How does an antibody grip a surface where charged and greasy side chains lie side by side? Covering leucines and valines is generally favorable, but covering an arginine or glutamate strips away water and calls for a polar partner in return. This is the problem posed by a largely helical site on a Sigma-70-like protein from Micromonosporaceae.

Target sequence: MLTRHAGPSTVGETQRPPMEIMLRSLPAEHREVIVATYFRGRTTREAAQVLGLAPATVNALLYQAMRGLNRMVATYRRPV

Starting antibody Fv: VH: QVQLQESGPGLVAPSQSLSITCTVSGFELDEARLNWVRQPPGKGLEWLGMINILGDESYNSALKSRLSISKDNSKSQVFLKMNSLHTDDTARYYCARQQLQRLAYWGQGTTVTVSS VL: DIVLTQSPASLSASVGETVTITCRASGNIGNYLAWYQQKQGKSPQLLVYYASKLADGVPSRFSGSGSGTQYSLKINSLQPDDFGSYYCQHSNSSRITFGGGTKLEIK

Backbone model:
Amino acid sequence: MLTRHAGPSTVGETQRPPMEIMLRSLPAEHREVIVATYFRGRTTREAAQVLGLAPATVNALLYQAMRGLNRMVATYRRPV
Amino acid sequence: QVQLQESGPGLVAPSQSLSITCTVSGFELDEARLNWVRQPPGKGLEWLGMINILGDESYNSALKSRLSISKDNSKSQVFLKMNSLHTDDTARYYCARQQLQRLAYWGQGTTVTVSS
Amino acid sequence: DIVLTQSPASLSASVGETVTITCRASGNIGNYLAWYQQKQGKSPQLLVYYASKLADGVPSRFSGSGSGTQYSLKINSLQPDDFGSYYCQHSNSSRITFGGGTKLEIK
């Protein structure tokens, strides 16, 4: 069971897509860094060790992953 | 320490099914993609399929109708099943842990011979 | 699906020589290419990933290069332990493809 993280702070009327759907929509490497850090409660250094990556690479992937998640939340709320 | 070990039947008759288990340690299955790769005697490597951290599967399109991959996170095991075996399915079968776009850790493999 | 074509299929060389193995992709793979070494009777081992990055513990006499559809693995000053088979590999988010392999034999 994955722990959900709050999206960007928005004054909103609508909900985000379910977290599982959002995770499935990410590139695999973005999904893996999100799980290893936010869902497992690891620091960047610890996640880097688990994933076999440099800490800077983890930070870059997390940044890209968060941008992707923010776009999904923003798009889901858009009026038709 | 990351380790992977395959266990399979050794000898299987044609038309039967193959089941192989990959037992892992040193990492959690809900944090890594696991891949199955085979190598017929004297030939190259052939990717069979993968199961990701969410349990979604992807398969070699030529073999998809005969393959099934599943896992049990609590047992640290990944399973490969292949139906309707032919002698051309004789190979060494590997499981491998994926990190980004590379297979960084491999098991030692298990040989399966398909013969009457 | 991407097809990877390795050349040569086999190669004979002496200890101390420098050799180059190539891998051609059927479409642009954006440097998502890895190289593996497989010694007789052993599992493959990662040498290079992202076209040019050496895996941990791999000697610097191995180097990868290339971009787009054309990639190479160069082995400087061959050692006896370098003889075996070499495979290139591409991966996207869900699928993996291997090249046909190159067997490197002692001359």
């Amino acid at each position: 069971m994955l722990t959900r993280h709050a999206g960007p702070s928005t004054v909103g009327e609508t909900q985000r897509p379910p977290m599982e759907i959002m995770l499935r929509s990410l590139p695999a490497e973005h999904r893996e860094v999100i799980v290893a850090t936010y869902f497992r409660g690891r620091t960047t250094r610890e996640a880097a060790q688990v994933l076999g990556l440099a800490p800077a690479t983890v930070n870059a992937l997390l940044y890209q992953a968060m941008r992707g998640l923010n776009r999904m939340v923003a798009t889901y709320r858009r009026p038709v | 320490q990351v380790q992977l070990q395959e266990s399979g039947p050794g000898l299987v008759a044609p038309s039967q099914s193959l089941s192989i288990t990959c037992t892992v340690s040193g990492f959690e299955l809900d944090e890594a993609r696991l891949n199955w790769v085979r190598q017929p005697p004297g030939k190259g490597l052939e990717w069979l399929g993968m199961i990701n951290i969410l349990g979604d599967e992807s398969y070699n399109s030529a073999l998809k109708s005969r393959l099934s991959i599943s896992k049990d996170n609590s047992k640290s095991q990944v399973f490969l099943k292949m139906n309707s075996l032919h002698t051309d399915d004789t190979a060494r079968y590997y499981c491998a842990r994926q990190q980004l776009q590379r297979l960084a850790y491999w098991g030692q493999g298990t040989t399966v011979t398909v013969s009457s | 699906d991407i097809v990877l074509t390795q050349s040569p299929a086999s190669l004979s060389a002496s200890v101390g020589e420098t050799v180059t193995i190539t891998c051609r992709a059927s479409g642009n793979i954006g440097n998502y290419l890895a190289w593996y070494q497989q010694k007789q009777g052993k599992s493959p081992q990662l040498l290079v990933y992202y076209a040019s990055k050496l895996a941990d513990g791999v000697p610097s006499r191995f180097s990868g290069s290339g971009s787009g559809t054309q990639y190479s693995l160069k082995i400087n000053s061959l050692q006896p332990d370098d003889f075996g088979s070499y495979y290139c590999q591409h991966s996207n988010s869900s699928r993996i493809t291997f090249g046909g392999g190159t067997k490197l034999e002692i001359k």

All structures and outcomes here are computed, and none comes from an experiment. Numbering runs sequentially along each chain, without an antibody numbering scheme. Antibody residues are marked heavy or light, and each variant is built on and compared with the best design so far, the incumbent.

## Variant 1

What happens with heavy Q101T, in CDR-H3?

Prediction: The variant is expected to be a much weaker binder. Heavy Q101 hydrogen-bonds to target E29, and with threonine the complex has no dependable pose. The shorter side chain may miss that bond, with nothing in this background to compensate.

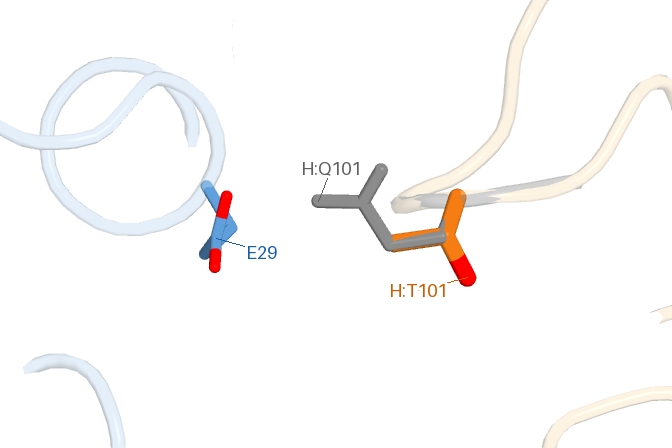
Heavy Q101T laid onto the earlier pose near target E29, with old side chains gray, new ones orange and target residues blue. The close-ups each come from a single predicted structure, whose polar contacts are dashed; the description keeps to bonds found in a majority of the models.

## Variant 2

What does light S94D do in CDR-L3?

Prediction: It is expected to enhance affinity, and the variant becomes the incumbent. Neither serine nor aspartate touches the target consistently, so contacts do not explain the gain. A distant attraction to the site's arginines is one possibility.

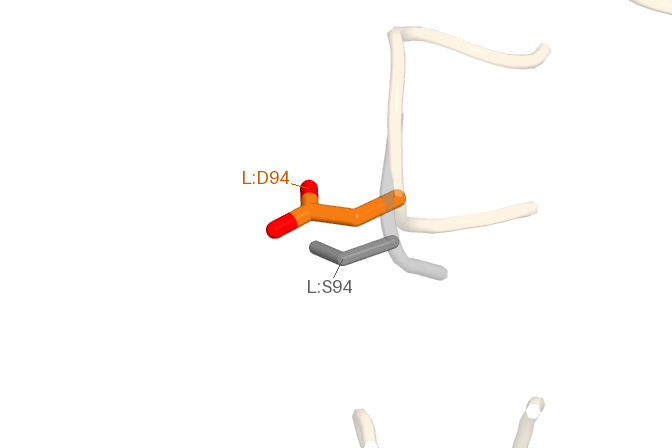
Light S94D, with no target residue close enough to draw.

## Variant 3

How do heavy E31Q in CDR-H1, heavy I53W in CDR-H2 and light S93M in CDR-L3 fare together?

Prediction: They are expected to reduce affinity sharply. In the incumbent, heavy E31 forms salt bridges with target R40 and R42, heavy I53 rests against target R31, E32 and V35, and light S93 hydrogen-bonds to target E29. The variant cannot be placed reliably. Lost charge, added bulk or the missing hydroxyl could each be responsible.

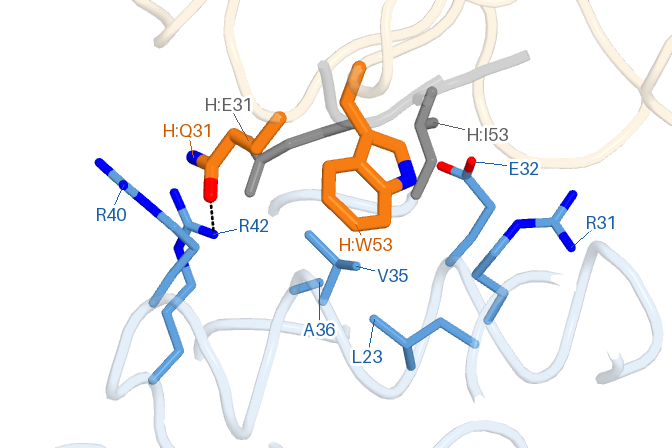
Heavy E31Q and I53W among target R31, E32, V35, R40 and R42.

## Variant 4

What follows from heavy R33M in CDR-H1 with heavy R97W in CDR-H3?

Prediction: A far weaker binder is expected. Heavy R33 lies against target A28 and pairs with target E32, while heavy R97 hydrogen-bonds to the backbone of target V50. No convincing pose remains. Methionine cannot pair with a carboxylate, and tryptophan may crowd the loop, but the two effects are not separated.

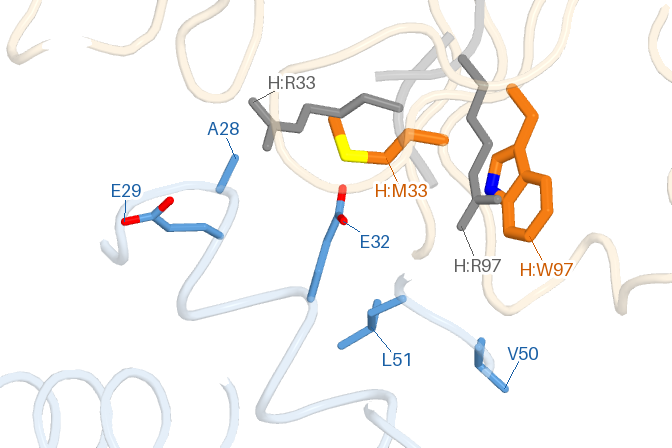
Heavy R33M and R97W near target A28, E32 and V50.

## Variant 5

What about light Y32K in CDR-L1 with light N92T in CDR-L3?

Prediction: This variant is expected to be a stronger binder, and both mutations are carried forward. Neither position makes a lasting target contact before or after, and heavy L100 loses its packing against target E29. The contacts leave the improvement unexplained, and neither mutation can take sole credit.

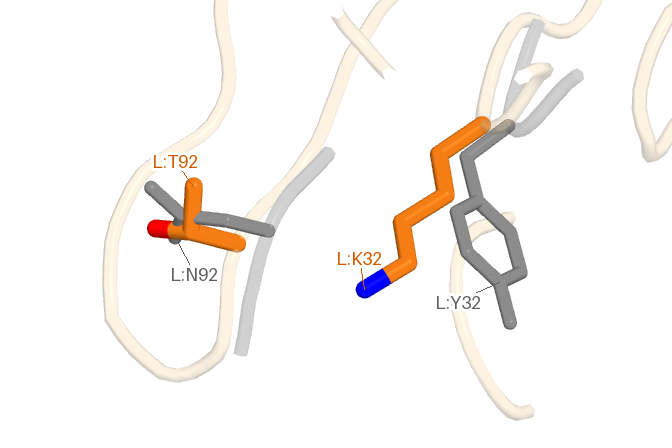
Light Y32K and N92T, with no target residue near enough to show.

## Variant 6

Does heavy L100F, in CDR-H3, change the picture?

Prediction: Expected affinity is about the same, so the incumbent stays. Leucine touches target L53, whereas phenylalanine also reaches target E29, L51 and L61. Heavy Q99 trades its hydrogen bonds to the backbone of target L51 and G52 for one to target V50, and settles against target L51. Heavy R102 picks up the backbone of target G52. The hydrophobic patch seems to accommodate a ring without rewarding it.

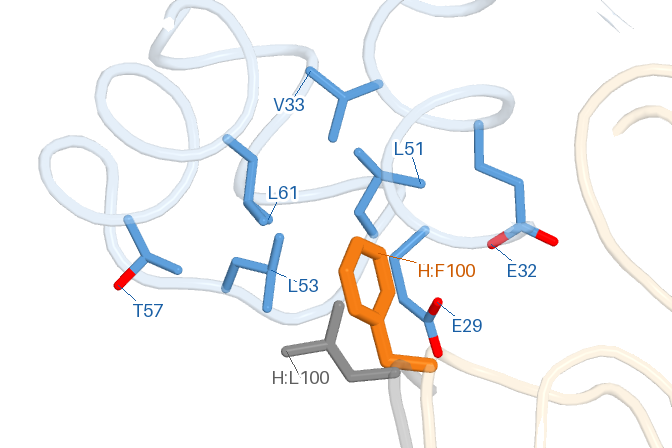
Heavy L100F beside target E29, L51, L53 and L61.

## Variant 7

What comes of heavy E31D in CDR-H1 with heavy I53K in CDR-H2?

Prediction: The pair is expected to reduce affinity greatly, and the pose becomes uncertain. Aspartate keeps the charge of heavy E31 but may fall short of target R40 and R42. Lysine puts a positive charge where heavy I53 covers target V35 and the neighboring R31 and E32. Either could account for the loss.

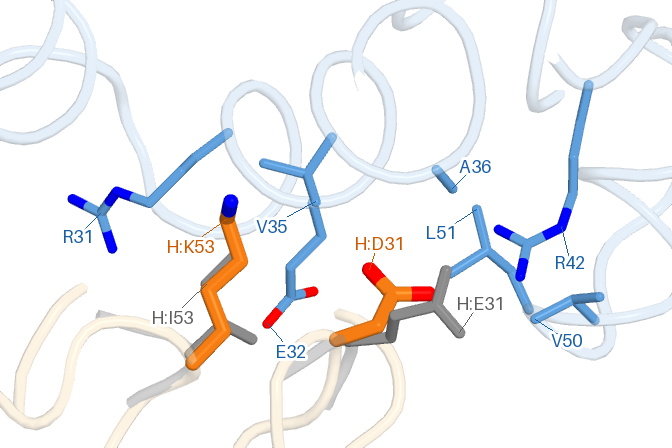
Heavy E31D and I53K laid onto the earlier pose near target R31, E32, V35 and R42.

## Variant 8

How does heavy R33N in CDR-H1 combine with heavy L54E in CDR-H2?

Prediction: The result is expected to be a much weaker binder, with no settled binding mode. Asparagine cannot reproduce the salt bridge from heavy R33 to target E32. Heavy L54 nestles against target L23, R24 and R31. Glutamate might seem to suit those arginines, but their carbon stems also offer a nonpolar surface where a charge could be costly.

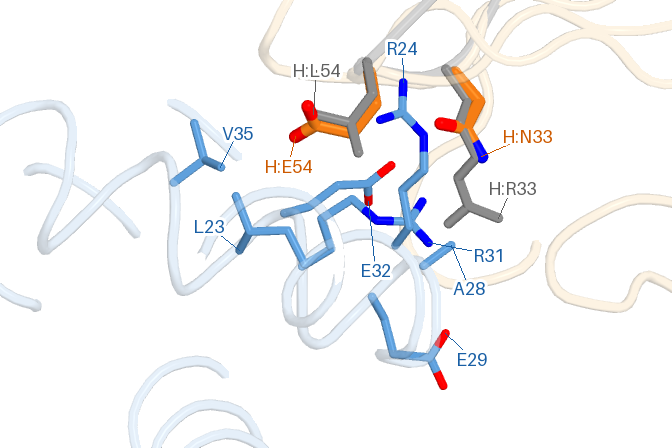
Heavy L54E and R33N laid onto the earlier pose near target L23, R24, R31 and E32.

## Variant 9

What does heavy L100M do in CDR-H3?

Prediction: Affinity is expected to be essentially unchanged, and the mutation is not kept. Flexible methionine retains leucine's contact with target L53 and adds target E29 and L51. Heavy Q99 gains a backbone hydrogen bond to target V50 and packing against target L51, while heavy R102 replaces it at the backbone of target G52. Again, broader contact brings no clear advantage.

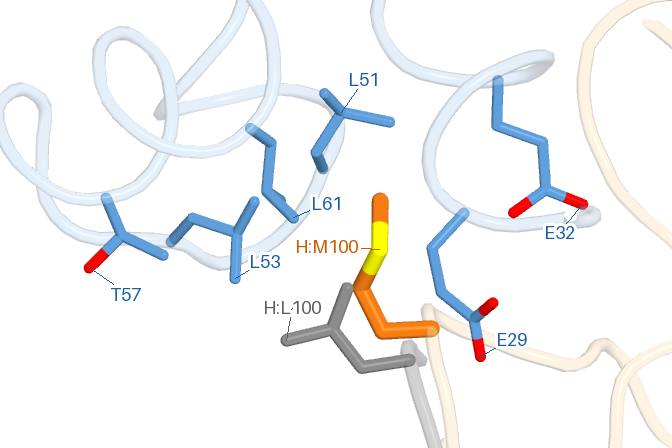
Heavy L100M beside target E29, L51 and L53.

## Variant 10

What is the effect of heavy A32F, in CDR-H1?

Prediction: This single mutation is expected to reduce affinity severely. Alanine only grazes target E32, and phenylalanine leaves no trustworthy pose. Slight contact need not mean spare room: the ring may crowd the target or distort its own loop.

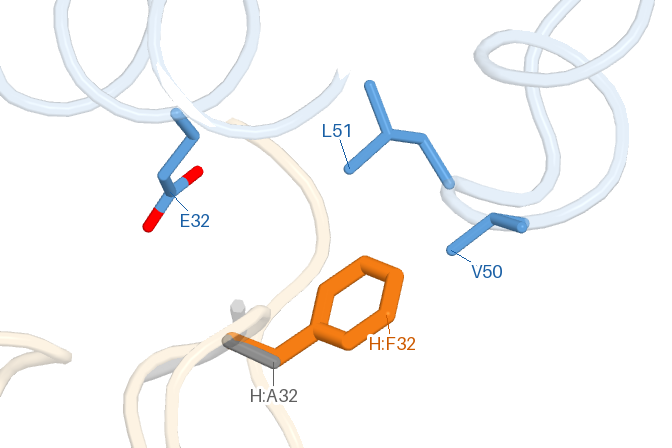
Heavy A32F laid onto the earlier pose near target E32, V50 and L51.

## Variant 11

Where does heavy R33Y, in CDR-H1, lead?

Prediction: The variant is expected to be a far weaker binder, and its placement is unreliable. Tyrosine could in principle cover target A28 and donate a hydrogen bond, but it has no positive charge for target E32. Because this mutation stands alone, it shows that the predictions depend on the arginine, probably for its salt bridge.

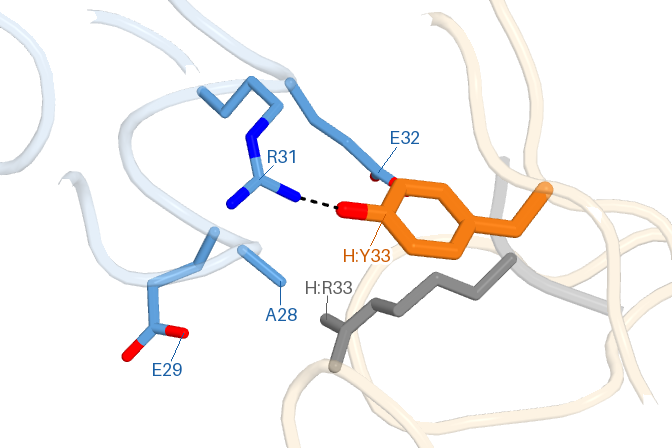
Heavy R33Y near target A28 and E32.

## Variant 12

How do heavy I53N and D56G, both in CDR-H2, fare?

Prediction: Together they are expected to reduce affinity substantially, with no well-defined complex. Asparagine offers less nonpolar surface than heavy I53 to target R31, E32 and V35. Glycine removes the side chain with which heavy D56 touches and forms a salt bridge to target R24, and may also loosen the loop. Their shares of the loss are unknown.

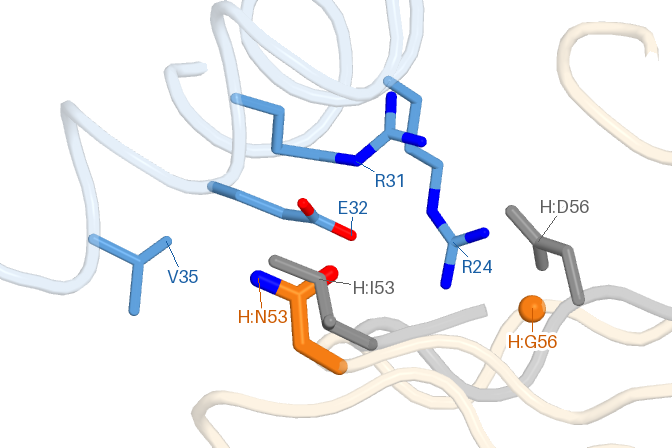
Heavy I53N and D56G near target R24, R31, E32 and V35.

## Variant 13

What happens when heavy R97K in CDR-H3 joins light S93L in CDR-L3?

Prediction: A much weaker binder is expected. In the incumbent, heavy R97 and light S93 hydrogen-bond to the backbone of target V50 and A28, respectively. The variant has no secure pose. Lysine preserves charge but changes geometry, while leucine replaces a small hydroxyl-bearing side chain with a bulkier nonpolar one. Neither is isolated as the cause.

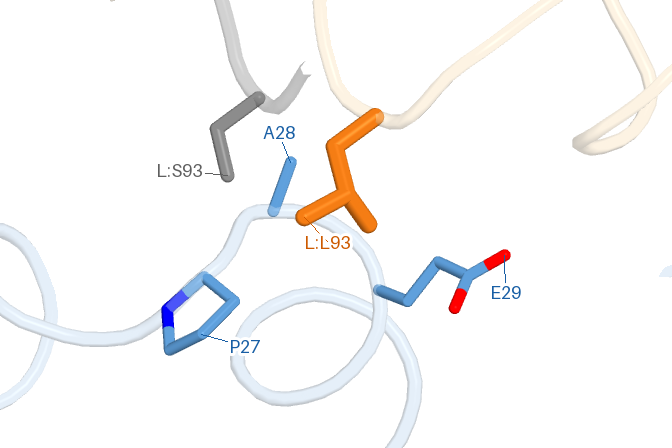
Light S93L near target P27, A28 and E29.

## Variant 14

What does heavy N52Q bring to CDR-H2?

Prediction: Expected affinity stays roughly level, and the incumbent remains. Asparagine only brushes target R31, while the longer glutamine hydrogen-bonds to it. Heavy R33 also gains packing against target E32, and heavy L100 against target E29. The new bond may do little more than replace one to water.

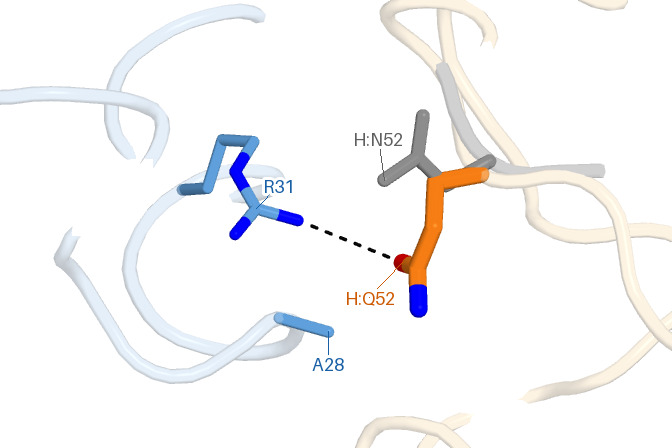
Heavy N52Q beside target A28 and R31.

## Variant 15

How do heavy R97Q, L100M and Q101T act together in CDR-H3?

Prediction: They are expected to enhance affinity, and all are kept. Heavy Q97 has no persistent target contact, giving up arginine's bond to the backbone of target V50. Heavy Q99 takes over that bond and leans on target L51, releasing the backbone of target L51 and G52, and heavy R102 bonds to the latter. Heavy M100 spreads from target L53 to target E29 and L51, while heavy T101 packs against target E29 in place of glutamine's hydrogen bond.

Alone, heavy L100M is neutral, and heavy Q101T is strongly unfavorable in the starting design. The loop may work as a unit, though the light chain has also changed since the start, so heavy R97Q cannot be singled out.

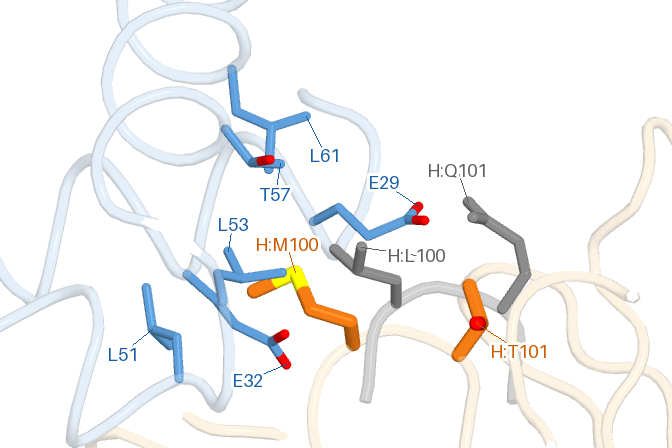
Heavy L100M and Q101T beside target E29, L51 and L53.

## What this target wants

Variant 15 is the best design overall, with a confidently modelled interface, and is expected to be a far stronger binder than the start. It carries light Y32K, N92T and S94D, and heavy R97Q, L100M and Q101T.

Final design: VH: QVQLQESGPGLVAPSQSLSITCTVSGFELDEARLNWVRQPPGKGLEWLGMINILGDESYNSALKSRLSISKDNSKSQVFLKMNSLHTDDTARYYCAQQQMTRLAYWGQGTTVTVSS VL: DIVLTQSPASLSASVGETVTITCRASGNIGNKLAWYQQKQGKSPQLLVYYASKLADGVPSRFSGSGSGTQYSLKINSLQPDDFGSYYCQHSTSDRITFGGGTKLEIK

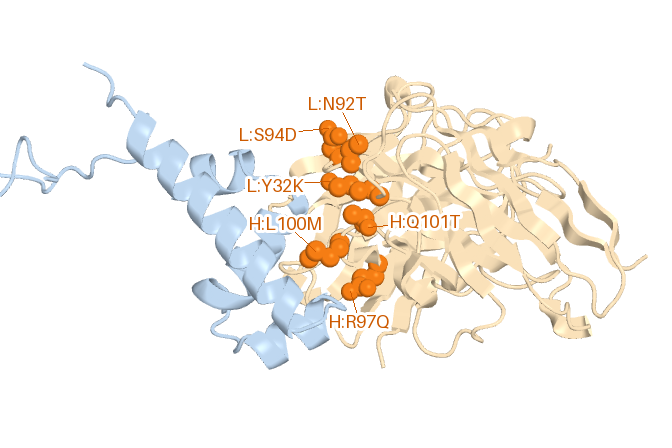
The final complex, with the target pale blue, the antibody pale orange and side chains that differ from the start as orange spheres.

The predictions favor matched charges around nonpolar packing. Heavy R33 facing target E32 has the clearest support. The final model also places acidic heavy D30, E31 and D56 against target R40, R42 and R24, respectively, and aliphatic heavy I53 and L54 against target V35, L23 and adjacent side chains. These assignments are less certain, since heavy D30 is never mutated and the others change only in combinations.

At target L51 and L53, the predictions accept leucine, methionine or phenylalanine at heavy 100, with heavy Q99 and R102 supplying hydrogen bonds to nearby target backbone. Target E29 meets heavy M100 and T101 and, in the final model, forms a salt bridge with light K32 that is not evident when the lysine first appears. Small, polar light S93 bonds to the backbone of target A28.

The predictions disfavor a bulky ring at heavy 32, loss of the arginine at heavy 33, and heavy Q101T alone in the starting design. They favor keeping the charged and aliphatic core of CDR-H1 and CDR-H2 and judging CDR-H3 mutations in combination, since extra contacts alone need not raise expected affinity.